A histidine on the face of a helix is the landmark of this site, which belongs to an HPt domain-containing protein from Herbaspirillum.

Target sequence: MNDNQYQHINPEPLLEAMGGDAAACRHMFGTFAQSAPATFGRLEDAIKADDAQQVKREAHSLKSMTALVGAGPLTDMLKAIEQQSRAEPPQSAQPQLPELKKLFAAVAGEVRHYVEQVGVPH

Starting nanobody: QVQLVESGGGMVQPGGSLRLSCAASGFTFDDYVDSWVRRAPGKGPEWVSDIFGVMGSIWYADSVKGRFTISRDNAKNTLYLQMNSLKPEDTALYYCARLPFDSGGIEVHWGQGTQVTVSS

The predicted pose of the binder on its target:
């Protein structure tokens, strides 16, 4: 029936990797909540400017954060954007920006909800 | 086989400095997160700093902001923690951790720890 409370994130892989330590898992989701929005803002600006070196840097960093929270489709999109920035000549990620913004907002909202759920595993 | 080995701990007076190192082997550097975590006597683990990706965002615990600096030397496959203005409450066993990830999942690997003691 319902196996996952969330549509865009998945806490289970990290929780399992942390040996079931919910506090450790919540820490990593908390670091996403604190750091990812600023990183996304820089990525968006770099995409709009077609600054391939900055796109590479910000997409790589954000990909690491989204993978920790189990945001698979967003992580895959960021990997593709990073690869586009490494191409010769670099390929612009401006076409992907609308979907990227929408998906990031959805993921960030679910992470914030997860972090705000204090001691409620039931 | 993957391995993380910390070094650089020791005893230092309040206000002193230490630089911790964490030598990684058997990993690729493509996709991972690196962390410093400490455990003080009688307390649970406390995350000190995280670095996301090779040149990515850095996170610091409020208790260490402005005093500690995480960095990484990819050529030496080594993670660093520069600790300045050390306080007695920084006394702990310091661990590095690496969290490689791919489409199949995420793993956590820990070092053995290096002791930092800050006392008069």
């Amino acid at each position: 029936m319902n196996d996952n409370q969330y549509q865009h994130i998945n806490p289970e892989p990290l929780l399992e990797a942390m040996g079931g330590d919910a506090a450790a898992c919540r820490h990593m989701f908390g670091t996403f909540a604190q750091s990812a929005p600023a990183t996304f803002g820089r990525l968006e600006d770099a995409i709009k400017a077609d600054d391939a070196q900055q796109v590479k840097r910000e997409a790589h960093s954000l990909k690491s954060m989204t993978a920790l929270v189990g945001a698979g489709p967003l992580t895959d999109m960021l990997k593709a954007i990073e690869q586009q920035s490494r191409a010769e000549p670099p390929q612009s990620a401006q076409p992907q920006l609308p979907e990227l913004k929408k998906l990031f907002a959805a993921v960030a909202g679910e992470v914030r909800h997860y972090v705000e759920q204090v001691g409620v595993p039931h | 086989q993957v391995q993380l080995v910390e070094s650089g701990g020791g005893m230092v007076q309040p206000g002193g400095s230490l630089r911790l190192s964490c030598a990684a082997s058997g990993f690729t550097f493509d996709d991972y997160v690196d962390s410093w975590v400490r455990r003080a006597p009688g307390k649970g683990p406390e995350w000190v700093s995280d670095i996301f990706g090779v040149m990515g965002s850095i996170w610091y615990a409020d208790s260490v902001k402005g005093r500690f600096t995480i960095s990484r030397d990819n050529a030496k496959n080594t993670l660093y923690l520069q600790m300045n203005s050390l306080k007695p409450e920084d006394t702990a066993l310091y661990y590095c951790a690496r969290l490689p990830f791919d489409s199949g999942g995420i793993e956590v690997h820990w070092g053995q720890g290096t002791q930092v003691t800050v006392s008069s």

All structures and binding changes here are computed predictions, not measurements.

That histidine, His60, hydrogen-bonds to the backbone of binder Val54. Nearby, binder Asp31 forms a salt bridge with target Lys63, while binder Val33, Phe52 and Ile106 gather around target Leu68. Each design makes swaps in the current lead, initially this nanobody.

Q: What do Phe52Met in CDR2 and Phe101Glu in CDR3 do?

A: They are predicted to weaken binding sharply. Phe52 lay against target Thr31, Met65 and Leu68, and Phe101 against target Ser64 and Ala67. No reliable pose emerges, so the loss of either ring could be responsible.

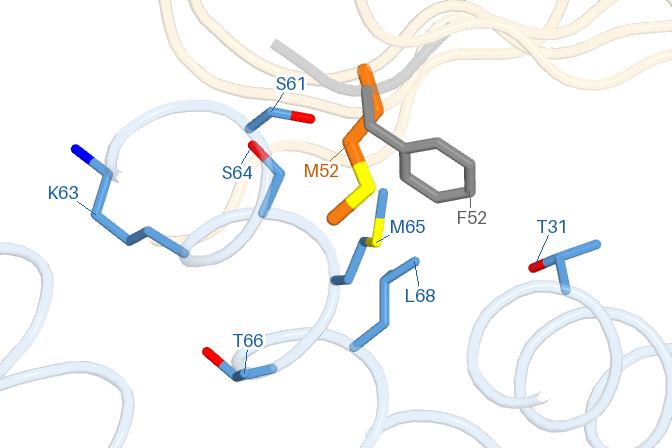
Phe52Met is overlaid on the earlier pose near target Met65 and Leu68, with the old side chain gray, the new orange and the target blue. Here and below, any dashes link polar atoms that lie close in one sampled model; the text counts only contacts that most of the models share.

Q: How does Asp50Asn in CDR2 fare?

A: It is predicted to stabilize the complex and becomes the current lead. Asp50 hydrogen-bonded to target His27, whereas Asn50 only grazes target Met28 and Thr31. Elsewhere, binder Val33 gains target Ser64, though CDR3 loses some packing. Perhaps a neutral amide is easier to bury beside this partly nonpolar surface.

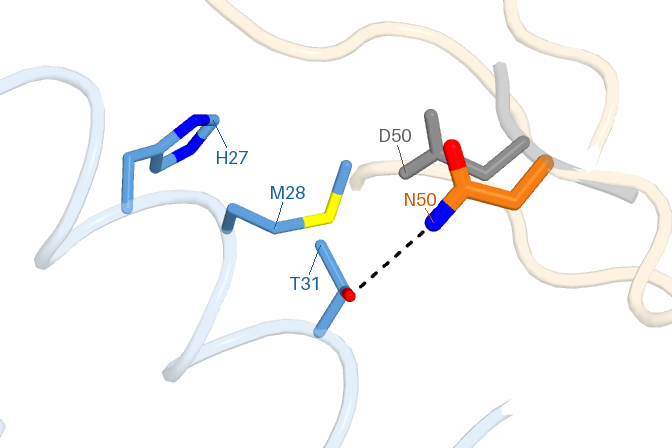
Asp50Asn is shown with target His27, Met28 and Thr31.

Q: What follows from Gly53Trp and Val54Asp in CDR2?

A: Binding is predicted to weaken. Trp53, like the glycine, scarcely reaches the target, and position 54 loses its backbone bond to target His60. The binder shifts, and its Ser57 stops bonding to target Ser61.

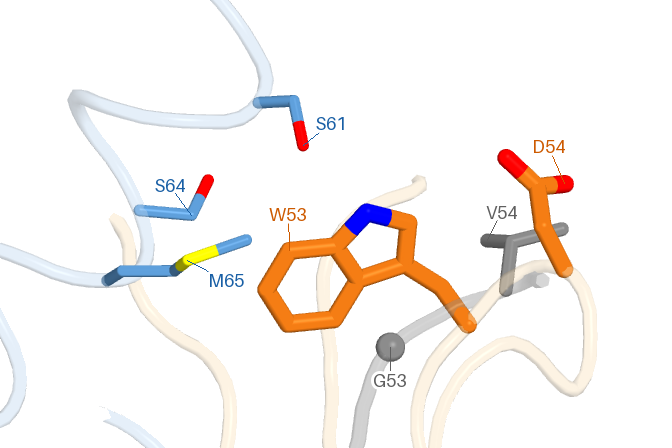
Gly53Trp and Val54Asp appear near target Ser61 and Ser64, with the old binder overlaid on the new pose.

Q: And Gly56Thr in CDR2 with Ile106Tyr in CDR3?

A: This pair is predicted to destabilize the complex greatly. Position 56 loses its light touch on target His60 and Ser61, and position 106 trades target Leu68 for Pro13. Either larger side chain might cause the accompanying shift in pose.

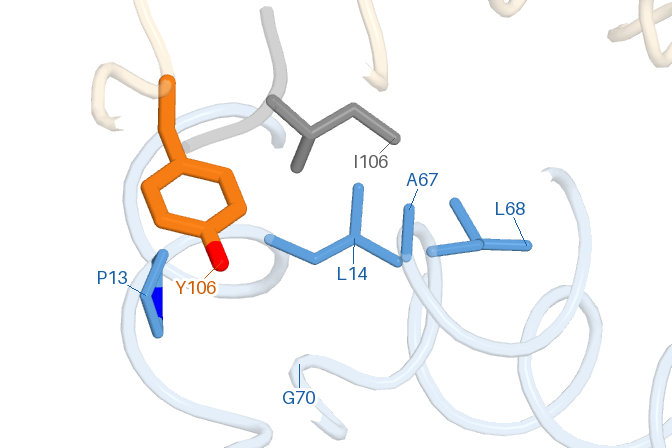
Ile106Tyr is shown with target Pro13, Leu14 and Leu68.

Q: What does Asp31Asn in CDR1 do alone?

A: It is predicted to weaken binding severely. The salt bridge to target Lys63 disappears and the binder shifts, with Asn31 bonding to target His60 and resting on Ser64. Since the amide is about the same size as the acid, the charge is probably what matters.

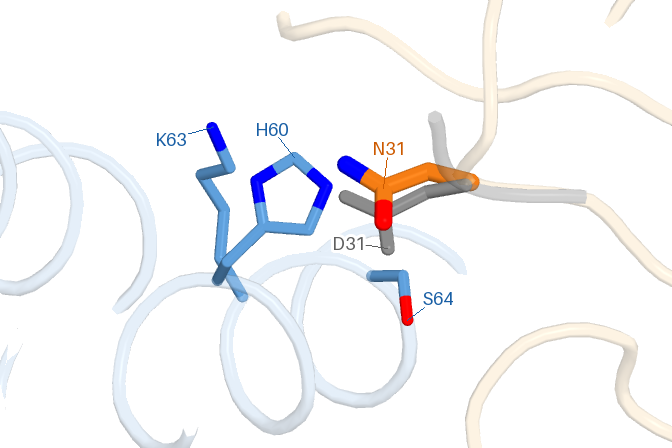
Asp31Asn appears near target His60, Lys63 and Ser64, with the old binder overlaid on the new pose.

Q: What about Trp59Thr in CDR2 and Leu99Lys in CDR3?

A: Together they are predicted to destabilize the complex. Trp59 covered target Thr31 and bonded to Gln34, while Leu99 skimmed target Leu14, Met28 and Leu68. The binder now docks differently, with Thr59 on target His27 and Met28, and Lys99 on target Ala17. A charge may suit that nonpolar patch poorly, though neither swap is isolated.

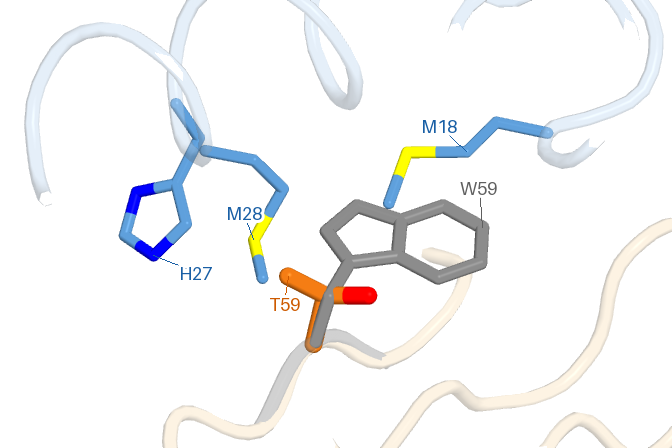
Trp59Thr appears near target His27 and Met28, with the old binder overlaid on the new pose.

Q: How do Phe52Asn and Gly53Pro in CDR2 fare?

A: Binding is predicted to weaken greatly. In the current lead, Phe52 rests on target Ser64, Met65 and Leu68, but neither new residue holds a steady contact. The pose moves, breaking binder Asp31's salt bridge. Lost packing and a stiffened loop are both plausible causes.

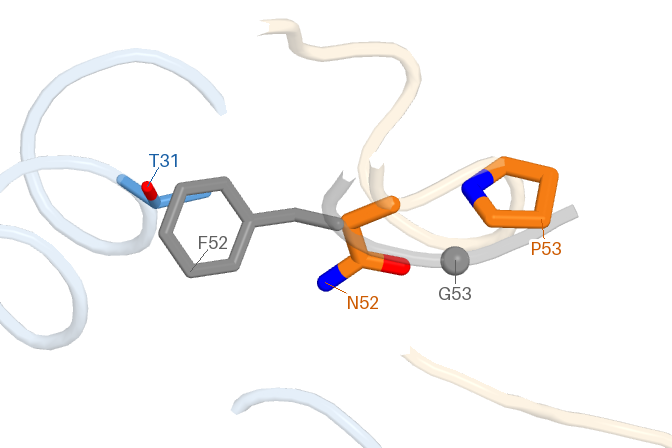
Phe52Asn and Gly53Pro appear with target Thr31, the old binder overlaid on the new pose.

Q: What happens with Ile106Phe alone in CDR3?

A: A large destabilization is predicted. Ile106 touched target Leu68, and the ring adds target Pro13, Leu14 and Ala67. However, the binder shifts, losing packing on target Ser64 and the backbone bond to target His60. As with tyrosine here, the ring may fit only by displacing the rest of the interface.

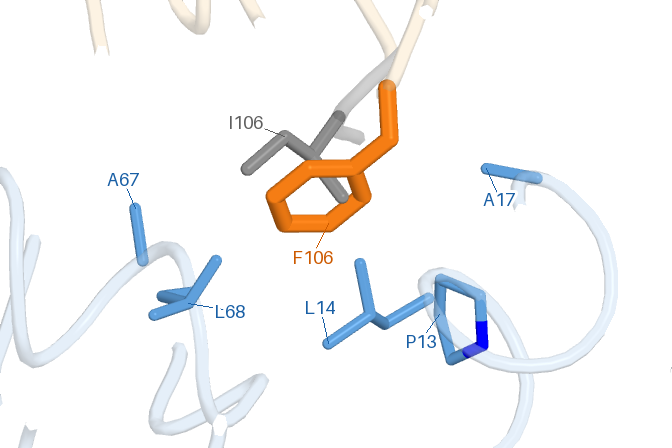
Ile106Phe is shown with target Pro13, Leu14, Ala67 and Leu68.

Q: And Trp59Leu in CDR2 with Val108Ile in CDR3?

A: These swaps are predicted to weaken binding. Leu59 lies against target Thr31, Gln34 and Ser35 but cannot keep tryptophan's hydrogen bond to Gln34. Ile108 meets target Ala17 just as valine did. Binder Ser57 also loses a bond to target Ser61, so missing polar contacts may explain the decline.

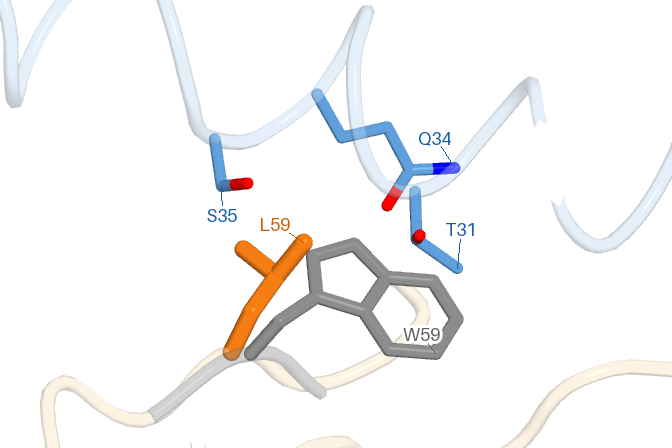
Trp59Leu is shown with target Thr31, Gln34 and Ser35.

Q: What do Ser57Arg in CDR2 and Leu99Asp in CDR3 do?

A: They are predicted to destabilize the complex severely, and the binder cannot be placed with confidence. One swap replaces the small serine that bonded to target Ser61, and the other brings charge to a position facing target Leu14, Met28 and Leu68. Either could be costly.

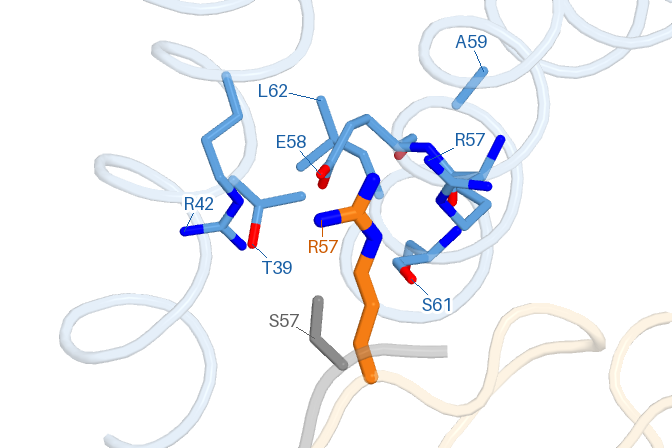
Ser57Arg is overlaid on the earlier pose near target Thr39, Arg42 and Ser61.

Q: How about Ser35Ile in CDR1 with Met55Gly in CDR2?

A: Much weaker binding is predicted. Binder Ile35 settles against target Met28, which serine only brushed. Met55 skimmed target Arg57, His60 and Ser61, and glycine grazes only the last. These modest local changes explain little, but the pose also shifts, breaking the links to target Lys63 and His60.

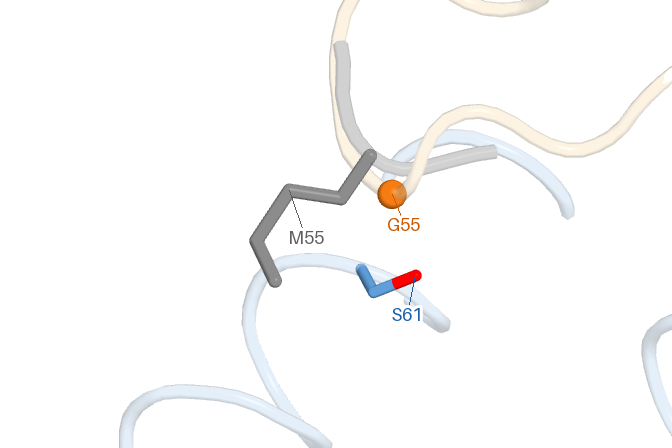
Met55Gly appears beside target Ser61, with the old binder overlaid on the new pose.

Q: What follows from Trp59Gln in CDR2 and Leu99Trp in CDR3?

A: The pair is predicted to strengthen binding, and both swaps join Asn50 in the current lead. Gln59 exchanges tryptophan's bond to target Gln34 for bonds to target Thr31, including its backbone, and target Ser35. Trp99 presses on target Leu14, Ala17, Met28 and Leu68, a patch leucine hardly reached. Binder Asp31 also gains a salt bridge to target Lys79, and binder Ser103 a hydrogen bond to target Asp76. An amide seems to suit the hydroxyls and a broad ring the nonpolar patch, but the credit cannot be divided.

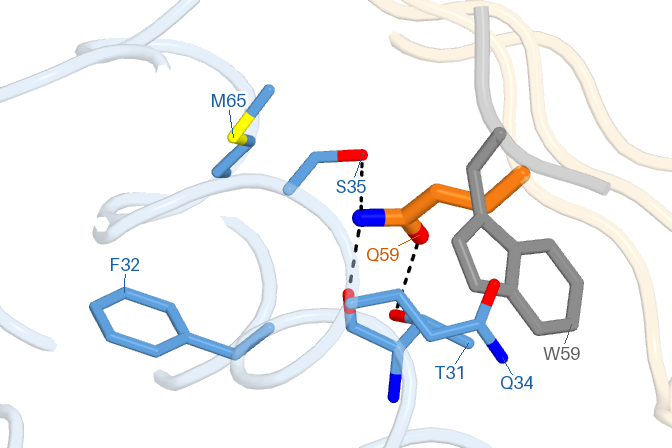
Trp59Gln is shown with target Thr31, Gln34 and Ser35.

Q: What happens with Phe52Asn and Gln59Trp in CDR2?

A: They are predicted to destabilize the complex greatly. Asn52 abandons phenylalanine's contacts with target Ser64, Met65 and Leu68. In a shifted pose, position 59 leaves target Thr31 and Ser35 for Ala24 and His27, so the restored tryptophan does not recover its earlier seat.

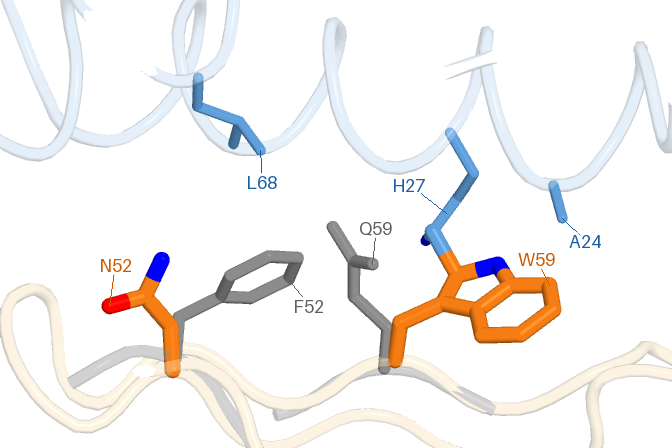
Gln59Trp and Phe52Asn appear near target Ala24, His27 and Leu68, with the old binder overlaid on the new pose.

Q: How does Val33Gln in CDR1 fare?

A: This swap alone is predicted to weaken binding sharply. Val33 sat against target Ser64, and the variant has no dependable pose. A longer, polar side chain may not fit there.

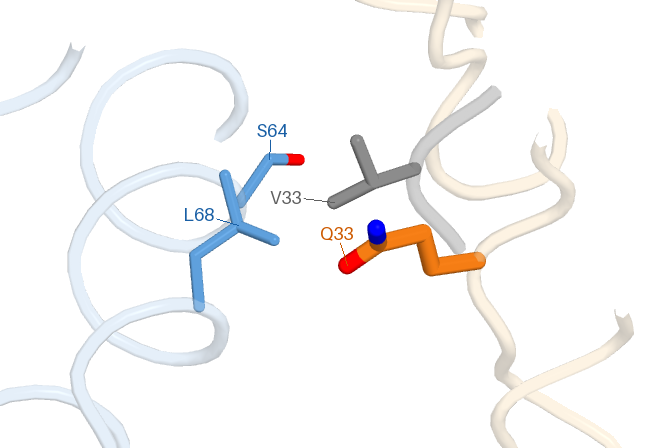
Val33Gln is shown with target Ser64 and Leu68.

Q: And Ser35Thr in CDR1 with Trp99Tyr in CDR3?

A: Strong destabilization is predicted, with no trustworthy pose. Binder Ser35 only brushed target Met28, whereas Trp99 spanned the nonpolar patch. Tyrosine may cover it less well, though the threonine could also contribute.

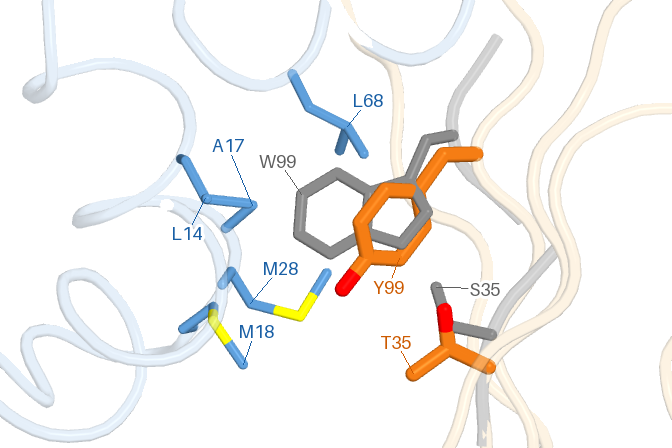
Trp99Tyr and Ser35Thr are shown with target Leu14, Ala17, Met28 and Leu68.

Q: What do Asn50Asp in CDR2 and Ser103Gly in CDR3 do?

A: Binding is predicted to weaken greatly. Asp50 bonds to target His27 and Thr31, where asparagine made only glancing contact, while Gly103 loses the bond to target Asp76. The salt bridge to target Lys79 also goes. This agrees with the earlier preference for Asn50, although the glycine may share responsibility.

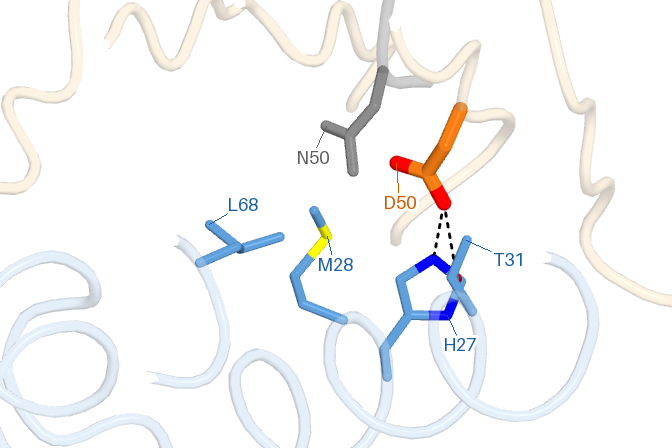
Asn50Asp is shown with target His27, Met28 and Thr31.

The best design overall carries Asp50Asn, Trp59Gln and Leu99Trp. It is predicted to bind far more strongly than the start, with moderate confidence in the modelled interface.

Final sequence: QVQLVESGGGMVQPGGSLRLSCAASGFTFDDYVDSWVRRAPGKGPEWVSNIFGVMGSIQYADSVKGRFTISRDNAKNTLYLQMNSLKPEDTALYYCARWPFDSGGIEVHWGQGTQVTVSS

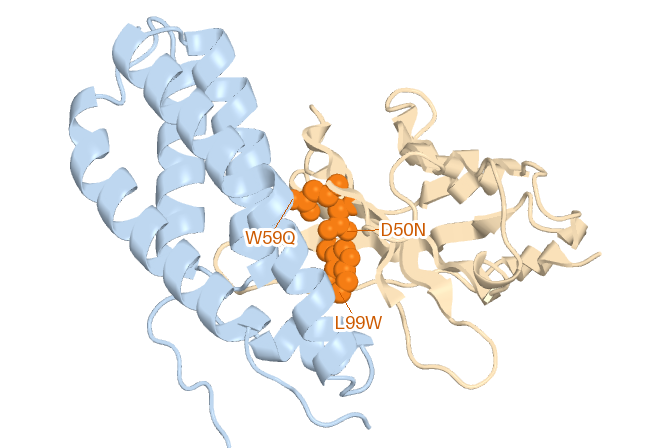
The final complex shows the target in pale blue, the binder in pale orange and the changed side chains as orange spheres.

The predictions favor a binder that covers the target's nonpolar surface around Leu68 and matches the polar groups beside it. Single swaps support a negative charge at binder position 31, facing target Lys63, along with a compact valine at 33, a neutral amide at 50 and isoleucine over an aromatic ring at 106.

Paired swaps suggest, less directly, keeping binder Phe52 against target Met65 and Leu68, Phe101 against target Ala67, and Trp99 across target Leu14, Ala17 and Met28. On the polar side, they favor binder Gln59 beside target Thr31 and Ser35, and a small serine at binder position 57 beside target Ser61.

The predictions argue against charge at binder position 99 and against added bulk or stiffness at the CDR2 glycines. They also disfavor extra local contact that comes at the price of moving the binder off its anchors at target His60, Lys63 and Ser64.